Nanobody Design Against an HPr Domain-Containing Protein: An Interface Studied Edit by Edit

Leu96 was the landmark of this site: a greasy side chain near the target's C-terminal end, with the acidic Glu95 on one side and Thr97 on the other. It belonged to an HPr domain-containing protein from Planctomycetales, and the binder was a nanobody. In the starting model, the binder's Thr33, Phe47 and Tyr52 all leaned against Leu96, while its Lys99 paired with the target's Glu95.

The rest of the footprint ran along a neighbouring helix. There the binder's Leu32 covered Val83 and Lys86 of the target, and its Phe101 lay against Val79 and Glu82. On the far side, the binder's Gly55 and Arg72 both met the target's Glu35.

Nothing here was measured at the bench: every structure and every effect on binding is a computed prediction. Residues are numbered sequentially along each chain.

Target sequence: METGNQPKATRAVEVKNPQGLHLRPGEAFARTASEFKSTIEVISGDRRVDGKSLLDIATLGASQGTQLEIEAHGPDAEVAVEVLAKIVETTSVDELTKEP
Starting binder sequence: QVQLQESGGGLVQAGDSLRLSCAASGRTSSILTVGWFRQAPGKEREFVAGIYWYGGIAHYADFVKGRFTISRDNVKNTVYLQMNSLKPEDTAVYYCAAKTFIPGSSTGETEKYWGQGTQVTVSS

Folding the sequences together gives this model.
């Protein structure tokens, strides 16, 4: 079974979290990515890392303002990129506490 | 579309516990967050606790931290609010709300859905 035939989704995003993808935001990203069946990769310039690996995310060094691309391949790829983009663009507190 | 149904409210005495449930149905795969909000008579609706549908990261309002626990069961598509050490000031209608992405959309817009509410009354 070839990965290239599975659903693919990509989402370009800017890191808006003041702490970037360090400590809590990086852990949140990797933990959330791990719940999806799709493969998840994060691209920053020339670097491409496993989005499910906390170590890989930490070594990416993505600070506030960094432009990233989230790429997913698999049956839940579209959901995965949307959810993960929210983590990169906001803190979990901001997203959870907003009223409709 | 997503529908939310709260349950588990009731009349209890101060110090008691209750567990609220928020059962989601419909396009539940598009859910991003589920939150509990409450509204007492004559007051504005306020955030109580929230959780990401995926990943399960949770946050609590300062006034309830330590007494309430939010959790999820994605097999049952249900979010729970365990409320311990209830106080008369916790008396309110409790609502669950979900934020969803729009399937097939590239805009990143979200839709919001509310349950009908469940009454919690805590007598002194």

Each round made one or two edits to the template, meaning the best design so far. An edited design became the new template only if it was predicted to bind better.

1. The edits were isoleucine in place of Gly50 and isoleucine in place of Tyr52, both in CDR2. Gly50 had only grazed the target's Leu96, whereas the ring of Tyr52 rested against it. Outcome of the pair: predicted to destabilize the complex with the target, so the template stayed. The model gave no reliable placement for either new side chain, so their contacts cannot be described. Isoleucine did add bulk where glycine had none, which may have been part of the problem, but the two edits were not separated.

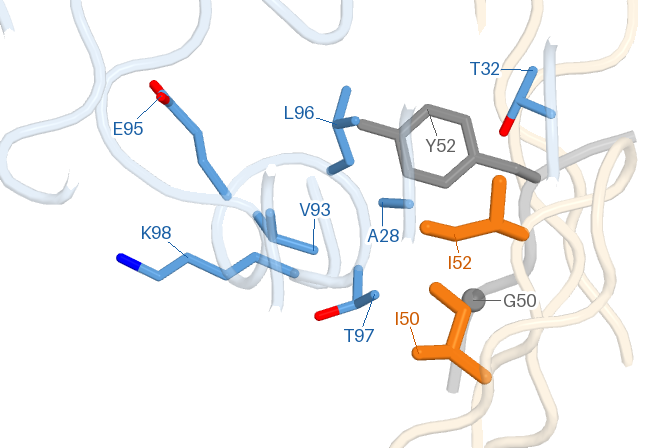
Isoleucine in place of Tyr52 and of Gly50, with the old side chains in gray, the new ones in orange and the target's Ala28, Thr32, Val93, Glu95, Leu96, Thr97 and Lys98 in blue. In every panel, a dashed line is a polar contact in that particular model; only those that persist from model to model count as bonds in the text.

2. The edits were lysine in place of Tyr52 and arginine in place of Lys99. Tyr52 again covered Leu96; Lys99, in CDR3, formed a salt bridge with Glu95 and a hydrogen bond to that residue's backbone. The variant behaved, by prediction, as a binder equivalent to the running best, and the template was kept. Lys52 made only slight contact with Val93, while Arg99 now lay against Leu96. The backbone of the binder's Gly108 also gained a hydrogen bond to Lys86. These new contacts may have offset the lost ring, though the pair cannot be untangled.

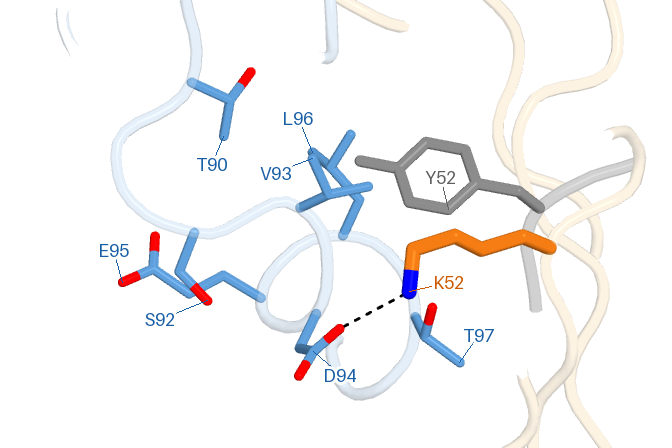
Lysine in place of Tyr52, with the target's Thr90, Ser92, Val93, Asp94, Glu95, Leu96 and Thr97.

3. The edits were arginine in place of Leu32, in CDR1, and arginine in place of Gly108, in CDR3. Leu32 covered Val83 and Lys86 of the target; Gly108 lightly met Glu82 and Lys86. The double variant was scored against the template, and its predicted binding was judged far worse, so it was dropped. Neither arginine could be placed with confidence. A likely contributor was the loss of a greasy side chain beside Val83, but the edits came together and the blame cannot be divided.

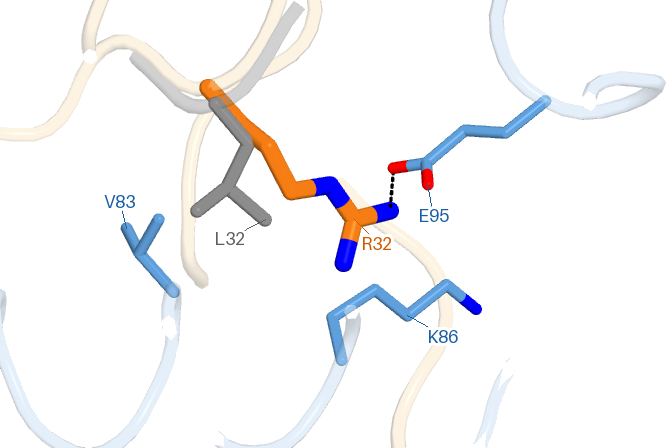
Arginine in place of Leu32, with the target's Val83, Lys86 and Glu95.

4. The edit was aspartate in place of Phe101, in CDR3. The phenylalanine had sat against Val79 and Glu82 of the target. Tried alone, the edit made binding drop, per the model, and the template did not change. The position of the new side chain was too uncertain to read. The probable reason is simple: a negative charge replaced a greasy ring, in a spot shared by a valine and an acidic residue.

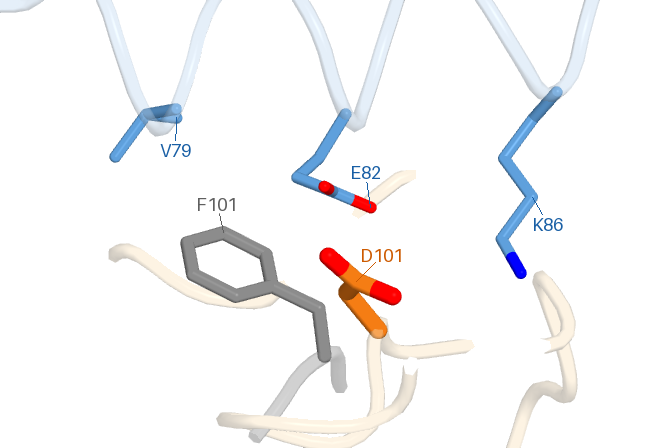
Aspartate in place of Phe101, with the target's Val79, Glu82 and Lys86.

5. The edit was aspartate in place of Gly108. The glycine had made only light contact with Glu82 and Lys86. With this edit introduced, the predicted verdict for binding was improvement, and the design became the new template. Residue 108 now formed a hydrogen bond to Lys86 through its backbone, and the binder's His59 came to rest on Asp94. Since that bond did not involve the new side chain, the contacts explain the gain only in part; a negative charge in the neighbourhood of a lysine may have helped.

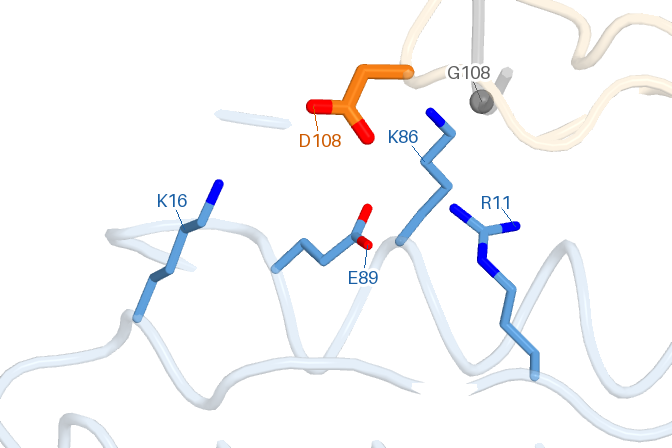
Aspartate in place of Gly108, with the old binder laid onto the new pose and the target's Arg11, Lys16, Lys86 and Glu89.

6. The edit was asparagine in place of Gly55, in CDR2. The backbone of this glycine was hydrogen-bonded to Arg31 and Glu35 of the target. Per the model, the edit probably impaired recognition of the target, and the template stayed. Asn55 kept the backbone bond to Arg31 and touched Thr32, but the bond to Glu35 was gone. Next door, the binder's Tyr54 lost its backbone bond to Thr32 and its contact with Val79. The added side chain probably crowded a place where glycine had fitted closely.

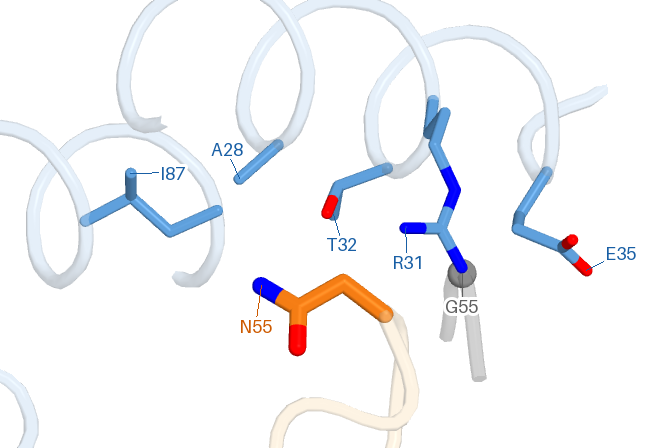
Asparagine in place of Gly55, with the target's Ala28, Arg31, Thr32, Glu35 and Ile87.

7. The edit was aspartate in place of Leu32, which still covered Val83 and Lys86. Outcome of this edit: predicted to destabilize the complex with the target by a wide margin, and it was not carried forward. The model offered no dependable position for Asp32. Aspartate might have been expected to pair with Lys86, yet any such benefit did not make up for the change. The likelier reading is that the surface beside Val83 wanted a greasy partner.

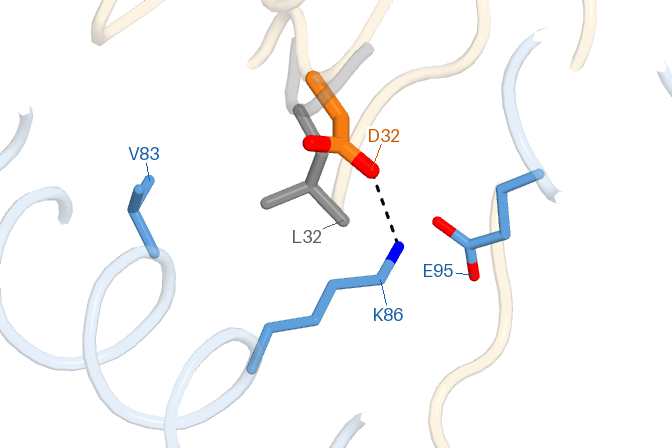
Aspartate in place of Leu32, with the target's Val83, Lys86 and Glu95.

8. The edits were phenylalanine in place of Gly50 and leucine in place of Ile51, neighbours in CDR2. Both old residues had only brushed Thr97 of the target. The variant behaved, by prediction, as a severely compromised binder, and the template was retained. Phe50 did find partners, lying against Val93, Leu96 and Thr97, while Leu51 held no lasting contact. Meanwhile the side chain of the binder's Tyr52 lost its hydrogen bond to the backbone of Val93. The large ring may have displaced its neighbours, though the two edits were not tested apart.

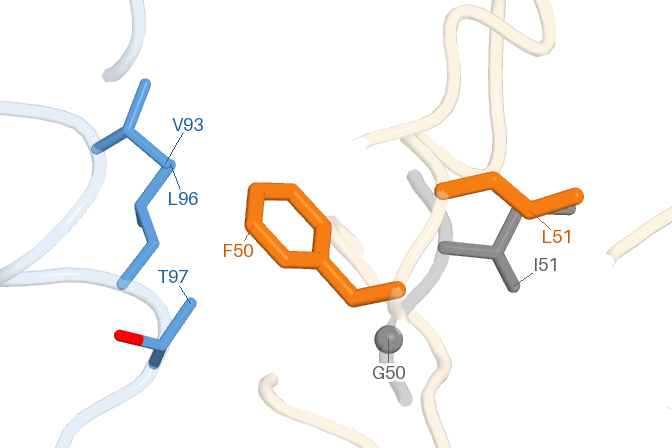
Phenylalanine in place of Gly50 and leucine in place of Ile51, with the target's Val93, Leu96 and Thr97.

9. The edits were tyrosine in place of Leu32 and tyrosine in place of His59, the latter in CDR2. Leu32 covered Val83 and Lys86, and His59 rested on Asp94. The variant was scored against the template; its predicted binding was judged far worse, and the template stood. Tyr32 kept Lys86 but no longer met Val83. Tyr59 moved onto Val93 and Leu96, and Tyr52 again lost its bond to the backbone of Val93. The missing contact with Val83 may have mattered, but either edit could have done the damage.

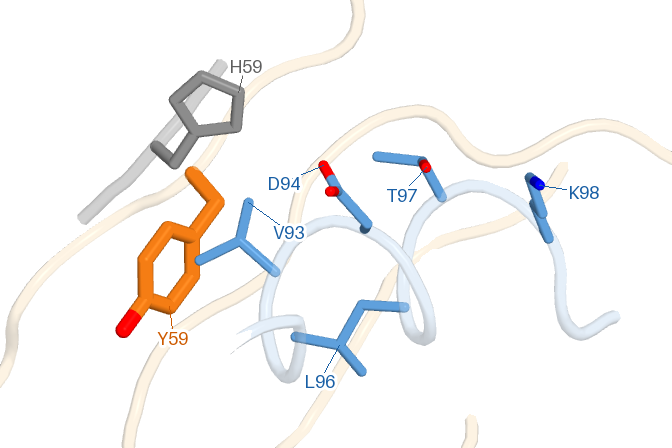
Tyrosine in place of His59, with the target's Val93, Asp94, Leu96, Thr97 and Lys98.

10. The edit was tyrosine in place of Gly50, a glycine that did little more than graze Thr97. Tried alone, it made binding drop sharply, per the model, and it was set aside. Tyr50 lay against Val93 and Leu96, but other contacts went missing: the binder's Phe37 left Pro100, His59 left Asp94, and Tyr52 lost its bond to the backbone of Val93. The likely cause was size, with a bulky side chain gaining its own contacts at the expense of those around it.

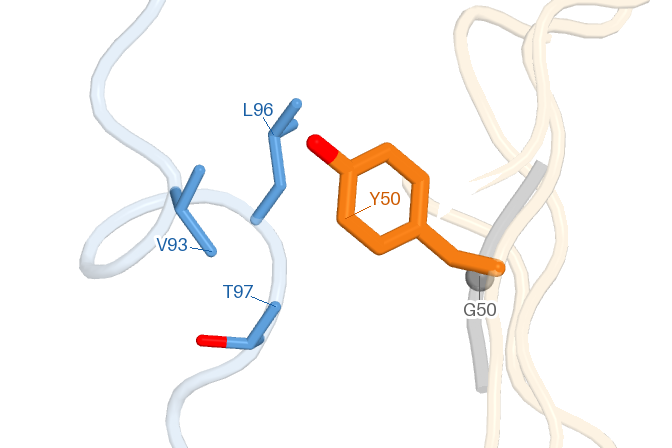
Tyrosine in place of Gly50, with the target's Val93, Leu96 and Thr97.

11. The edits were threonine in place of Ile57 and threonine in place of Ala58, both in CDR2. Ile57 had lain against Ala28 of the target; Ala58 had no lasting contact. With the pair introduced, the predicted verdict for binding was improvement, and the design became the new template. Thr57 made light contact with Ala28, Arg31 and Val93, and Thr58 with Arg24. The side chain of the binder's Thr33 also gained a hydrogen bond to the backbone of Leu96. Polar side chains may simply have suited a region containing two arginines, but the share of each edit is unknown.

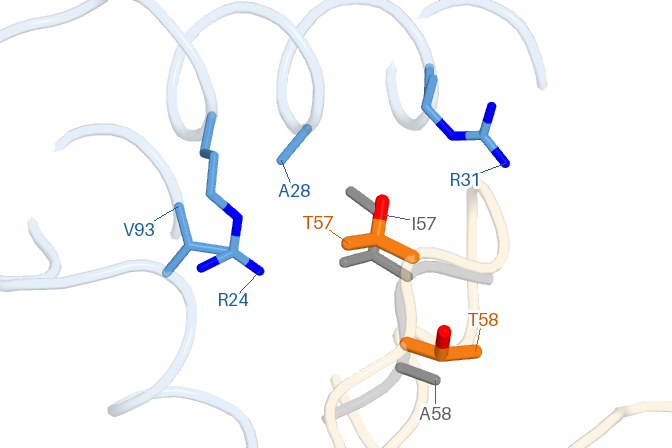
Threonine in place of Ile57 and of Ala58, with the target's Arg24, Ala28, Arg31 and Val93.

12. The edit was arginine in place of Lys99. In this template the lysine formed a salt bridge with Glu99 of the target and a hydrogen bond to the backbone of Leu96. Per the model, the edit probably impaired recognition of the target, and the template stayed. Arg99 paired with Glu95 instead and came near the like-charged Lys98. The binder's Arg45 gained a salt bridge with Glu99, while Thr33 lost its bond to the backbone of Leu96. With gains and losses on both sides, the contacts do not settle why the result was worse.

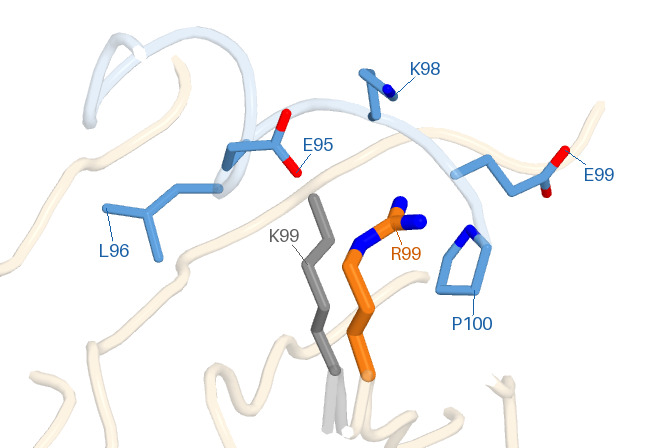
Arginine in place of Lys99, with the target's Glu95, Leu96, Lys98, Glu99 and Pro100.

13. The edits were arginine in place of Lys99 and glycine in place of Ser106, both in CDR3. Lys99 held the same two partners as before, and Ser106 slightly touched Arg11 of the target. Outcome of the pair: predicted to leave the complex with the target about unchanged, so it was not adopted. The pose shifted. Arg99 bonded to Glu95 through both a salt bridge and that residue's backbone, Leu32 moved from Val83 to Glu95, and Gly106 held no lasting contact. Arginine alone had been predicted worse, so the glycine may have compensated, though the contacts do not show how.

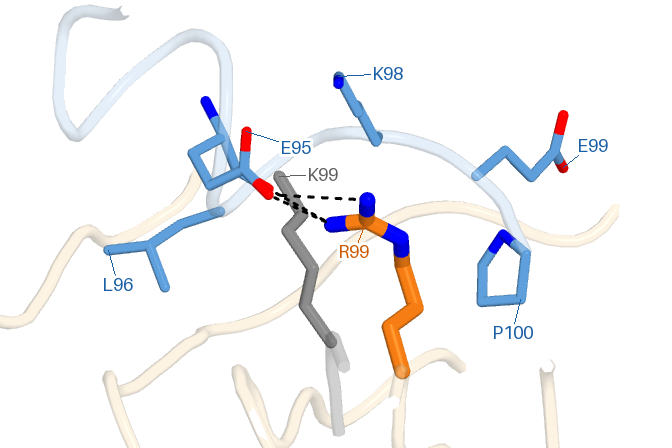
Arginine in place of Lys99, with the target's Glu95, Leu96, Lys98, Glu99 and Pro100.

14. The edit was arginine in place of Thr58, whose contact with Arg24 was slight. The variant behaved, by prediction, as a binder roughly equivalent to the running best, and the template was kept. Arg58 lay near the target's Arg31, a like charge, and the binder's Trp114 lost its contact with Pro100. The old side chain had contributed little directly, which may be why replacing it changed little.

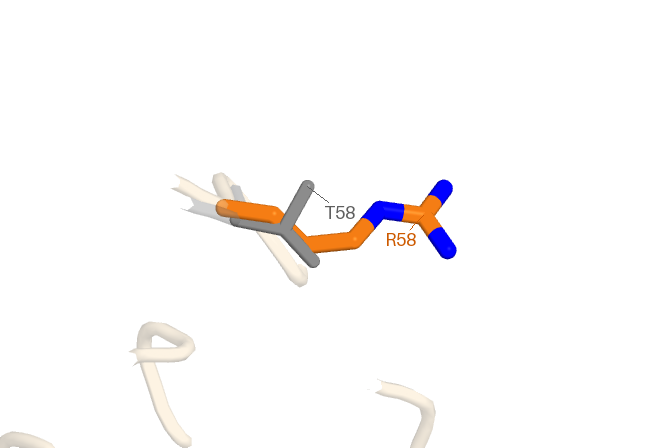
Arginine in place of Thr58, where no target residue is close enough to be drawn.

15. The edits were glycine in place of Ser106 and glycine in place of Asp108, the second restoring the starting residue. Ser106 slightly touched Arg11; Asp108 had a salt bridge with Lys16 but sat near the like-charged Glu89. The variant was scored against the template, its predicted binding was judged better, and it became the new template. The pose shifted, and the backbone of Gly108 now bonded to both Glu82 and Lys86. Leu32 reached Glu95 and Phe47 reached Leu96, though Thr33 lost its bond to the backbone of Leu96. Relief from the charge near Glu89 may have helped, but the edits were not separated.

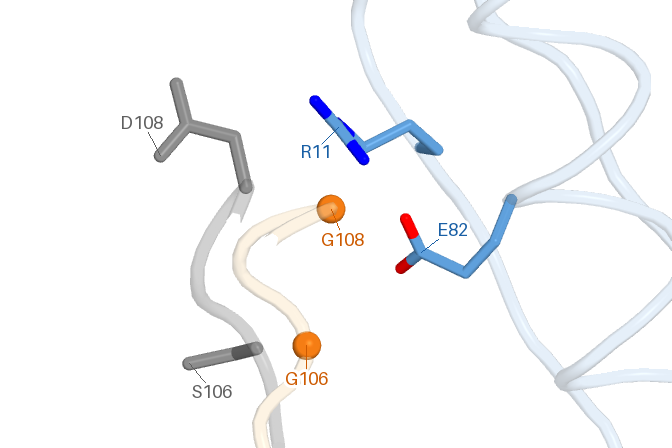
Glycine in place of Asp108 and of Ser106, with the old binder laid onto the new pose and the target's Arg11 and Glu82.

16. The edits were valine in place of Thr57 and threonine in place of Gly104, in CDR3. Thr57 was hydrogen-bonded to Arg31 of the target, and Gly104 lightly touched Glu78. Tried together, they made binding drop, per the model, and the template stayed. Val57 settled against Ala28, and Thr104 held no lasting contact. Valine's side chain cannot form hydrogen bonds, so losing the link to Arg31 is a plausible cause, with the second edit as a possible accomplice.

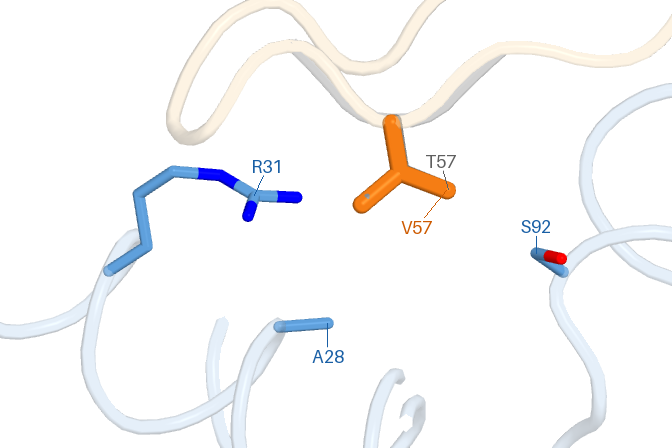
Valine in place of Thr57, with the target's Ala28, Arg31 and Ser92.

17. The edits were alanine in place of Gly50 and serine in place of Gly108. Gly50 grazed Leu96, while the backbone of Gly108 bonded to Glu82 and Lys86. With both introduced, the predicted verdict for binding was a large impairment, and neither was kept. The pose shifted: Ser108 kept only the backbone bond to Lys86, Leu32 left Glu95, and Phe47 left Leu96 and Thr97. Even these small additions may have disturbed a close fit, but which one mattered more is unresolved.

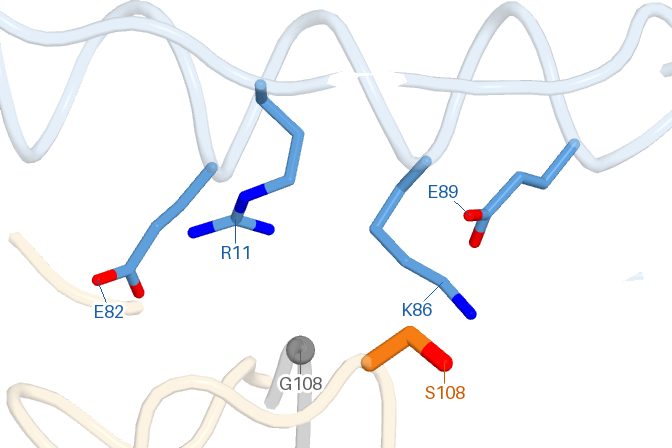
Serine in place of Gly108, with the target's Arg11, Glu82, Lys86 and Glu89.

18. The edit was threonine in place of Gly108, whose backbone bonds to Glu82 and Lys86 were still in place. Per the model, this edit probably impaired recognition of the target severely, and the template was unchanged. Thr108 lay against Glu89, and both backbone bonds were gone. The pose shifted, costing Leu32 its contact with Glu95 and Phe47 its contact with Leu96, although Thr33 regained its bond to the backbone of Leu96. The bulkier side chain probably kept the loop from sitting as it had.

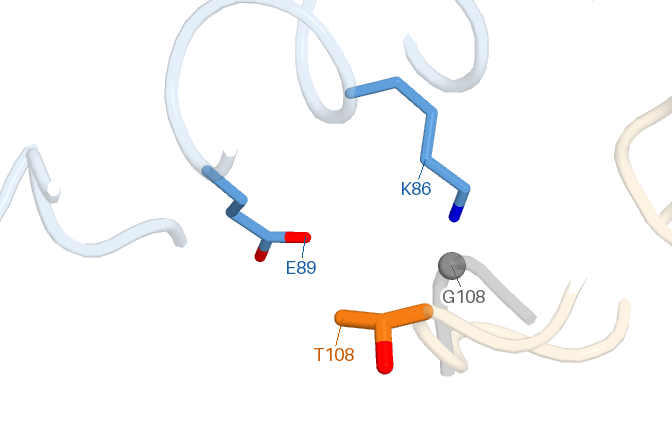
Threonine in place of Gly108, with the old binder laid onto the new pose and the target's Lys86 and Glu89.

The best design overall was therefore the one from round 15, predicted to bind far better than the start. It differed from the starting binder at three positions: Thr57, Thr58 and Gly106. Its interface was modelled with confidence.

Final binder sequence: QVQLQESGGGLVQAGDSLRLSCAASGRTSSILTVGWFRQAPGKEREFVAGIYWYGGTTHYADFVKGRFTISRDNVKNTVYLQMNSLKPEDTAVYYCAAKTFIPGSGTGETEKYWGQGTQVTVSS

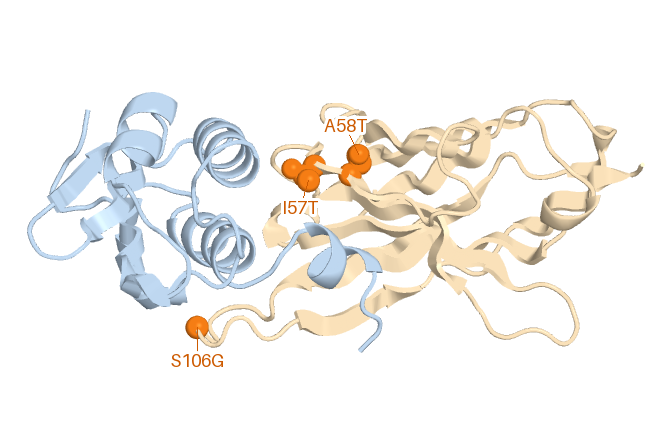
The whole final complex, with the target in pale blue, the binder in pale orange and the side chains that differ from the start as orange spheres.

What did this target want from a binder? The predictions favored a greasy side chain at position 32, against Val83 and the length of Lys86. Aspartate there was far worse on its own, and arginine and tyrosine were far worse in company. They also favored an aromatic ring at 101, beside Val83 and Glu82, though only aspartate was tried against it.

Glycine was favored at three positions. At 50, every replacement lost, from alanine to tyrosine, although only tyrosine was tested alone. At 55, asparagine cost a backbone bond to Glu35. At 108, threonine was far worse by itself; aspartate helped in the early template, yet the later return to glycine, made together with Gly106, was better still.

Near Arg31, a small polar side chain at 57 looked useful, with threonine bonding to that arginine in the final model. Position 58 appeared tolerant. At 99, a positive charge suited the acidic Glu95, and lysine was the safer choice: arginine was worse alone and broke even only alongside other edits. Tyrosine at 52 covered Leu96 in the final model, but its worth is unproven, since lysine there held even when paired with the arginine at 99.

Phe47, Arg72 and Lys112 also touched the target, but were never varied, so their importance remains an assumption. The main things to avoid, on these predictions, were bulk at the glycines and charge in place of the greasy contacts at 32 and 101. A new side chain that finds partners of its own can still lose more around it than it gains.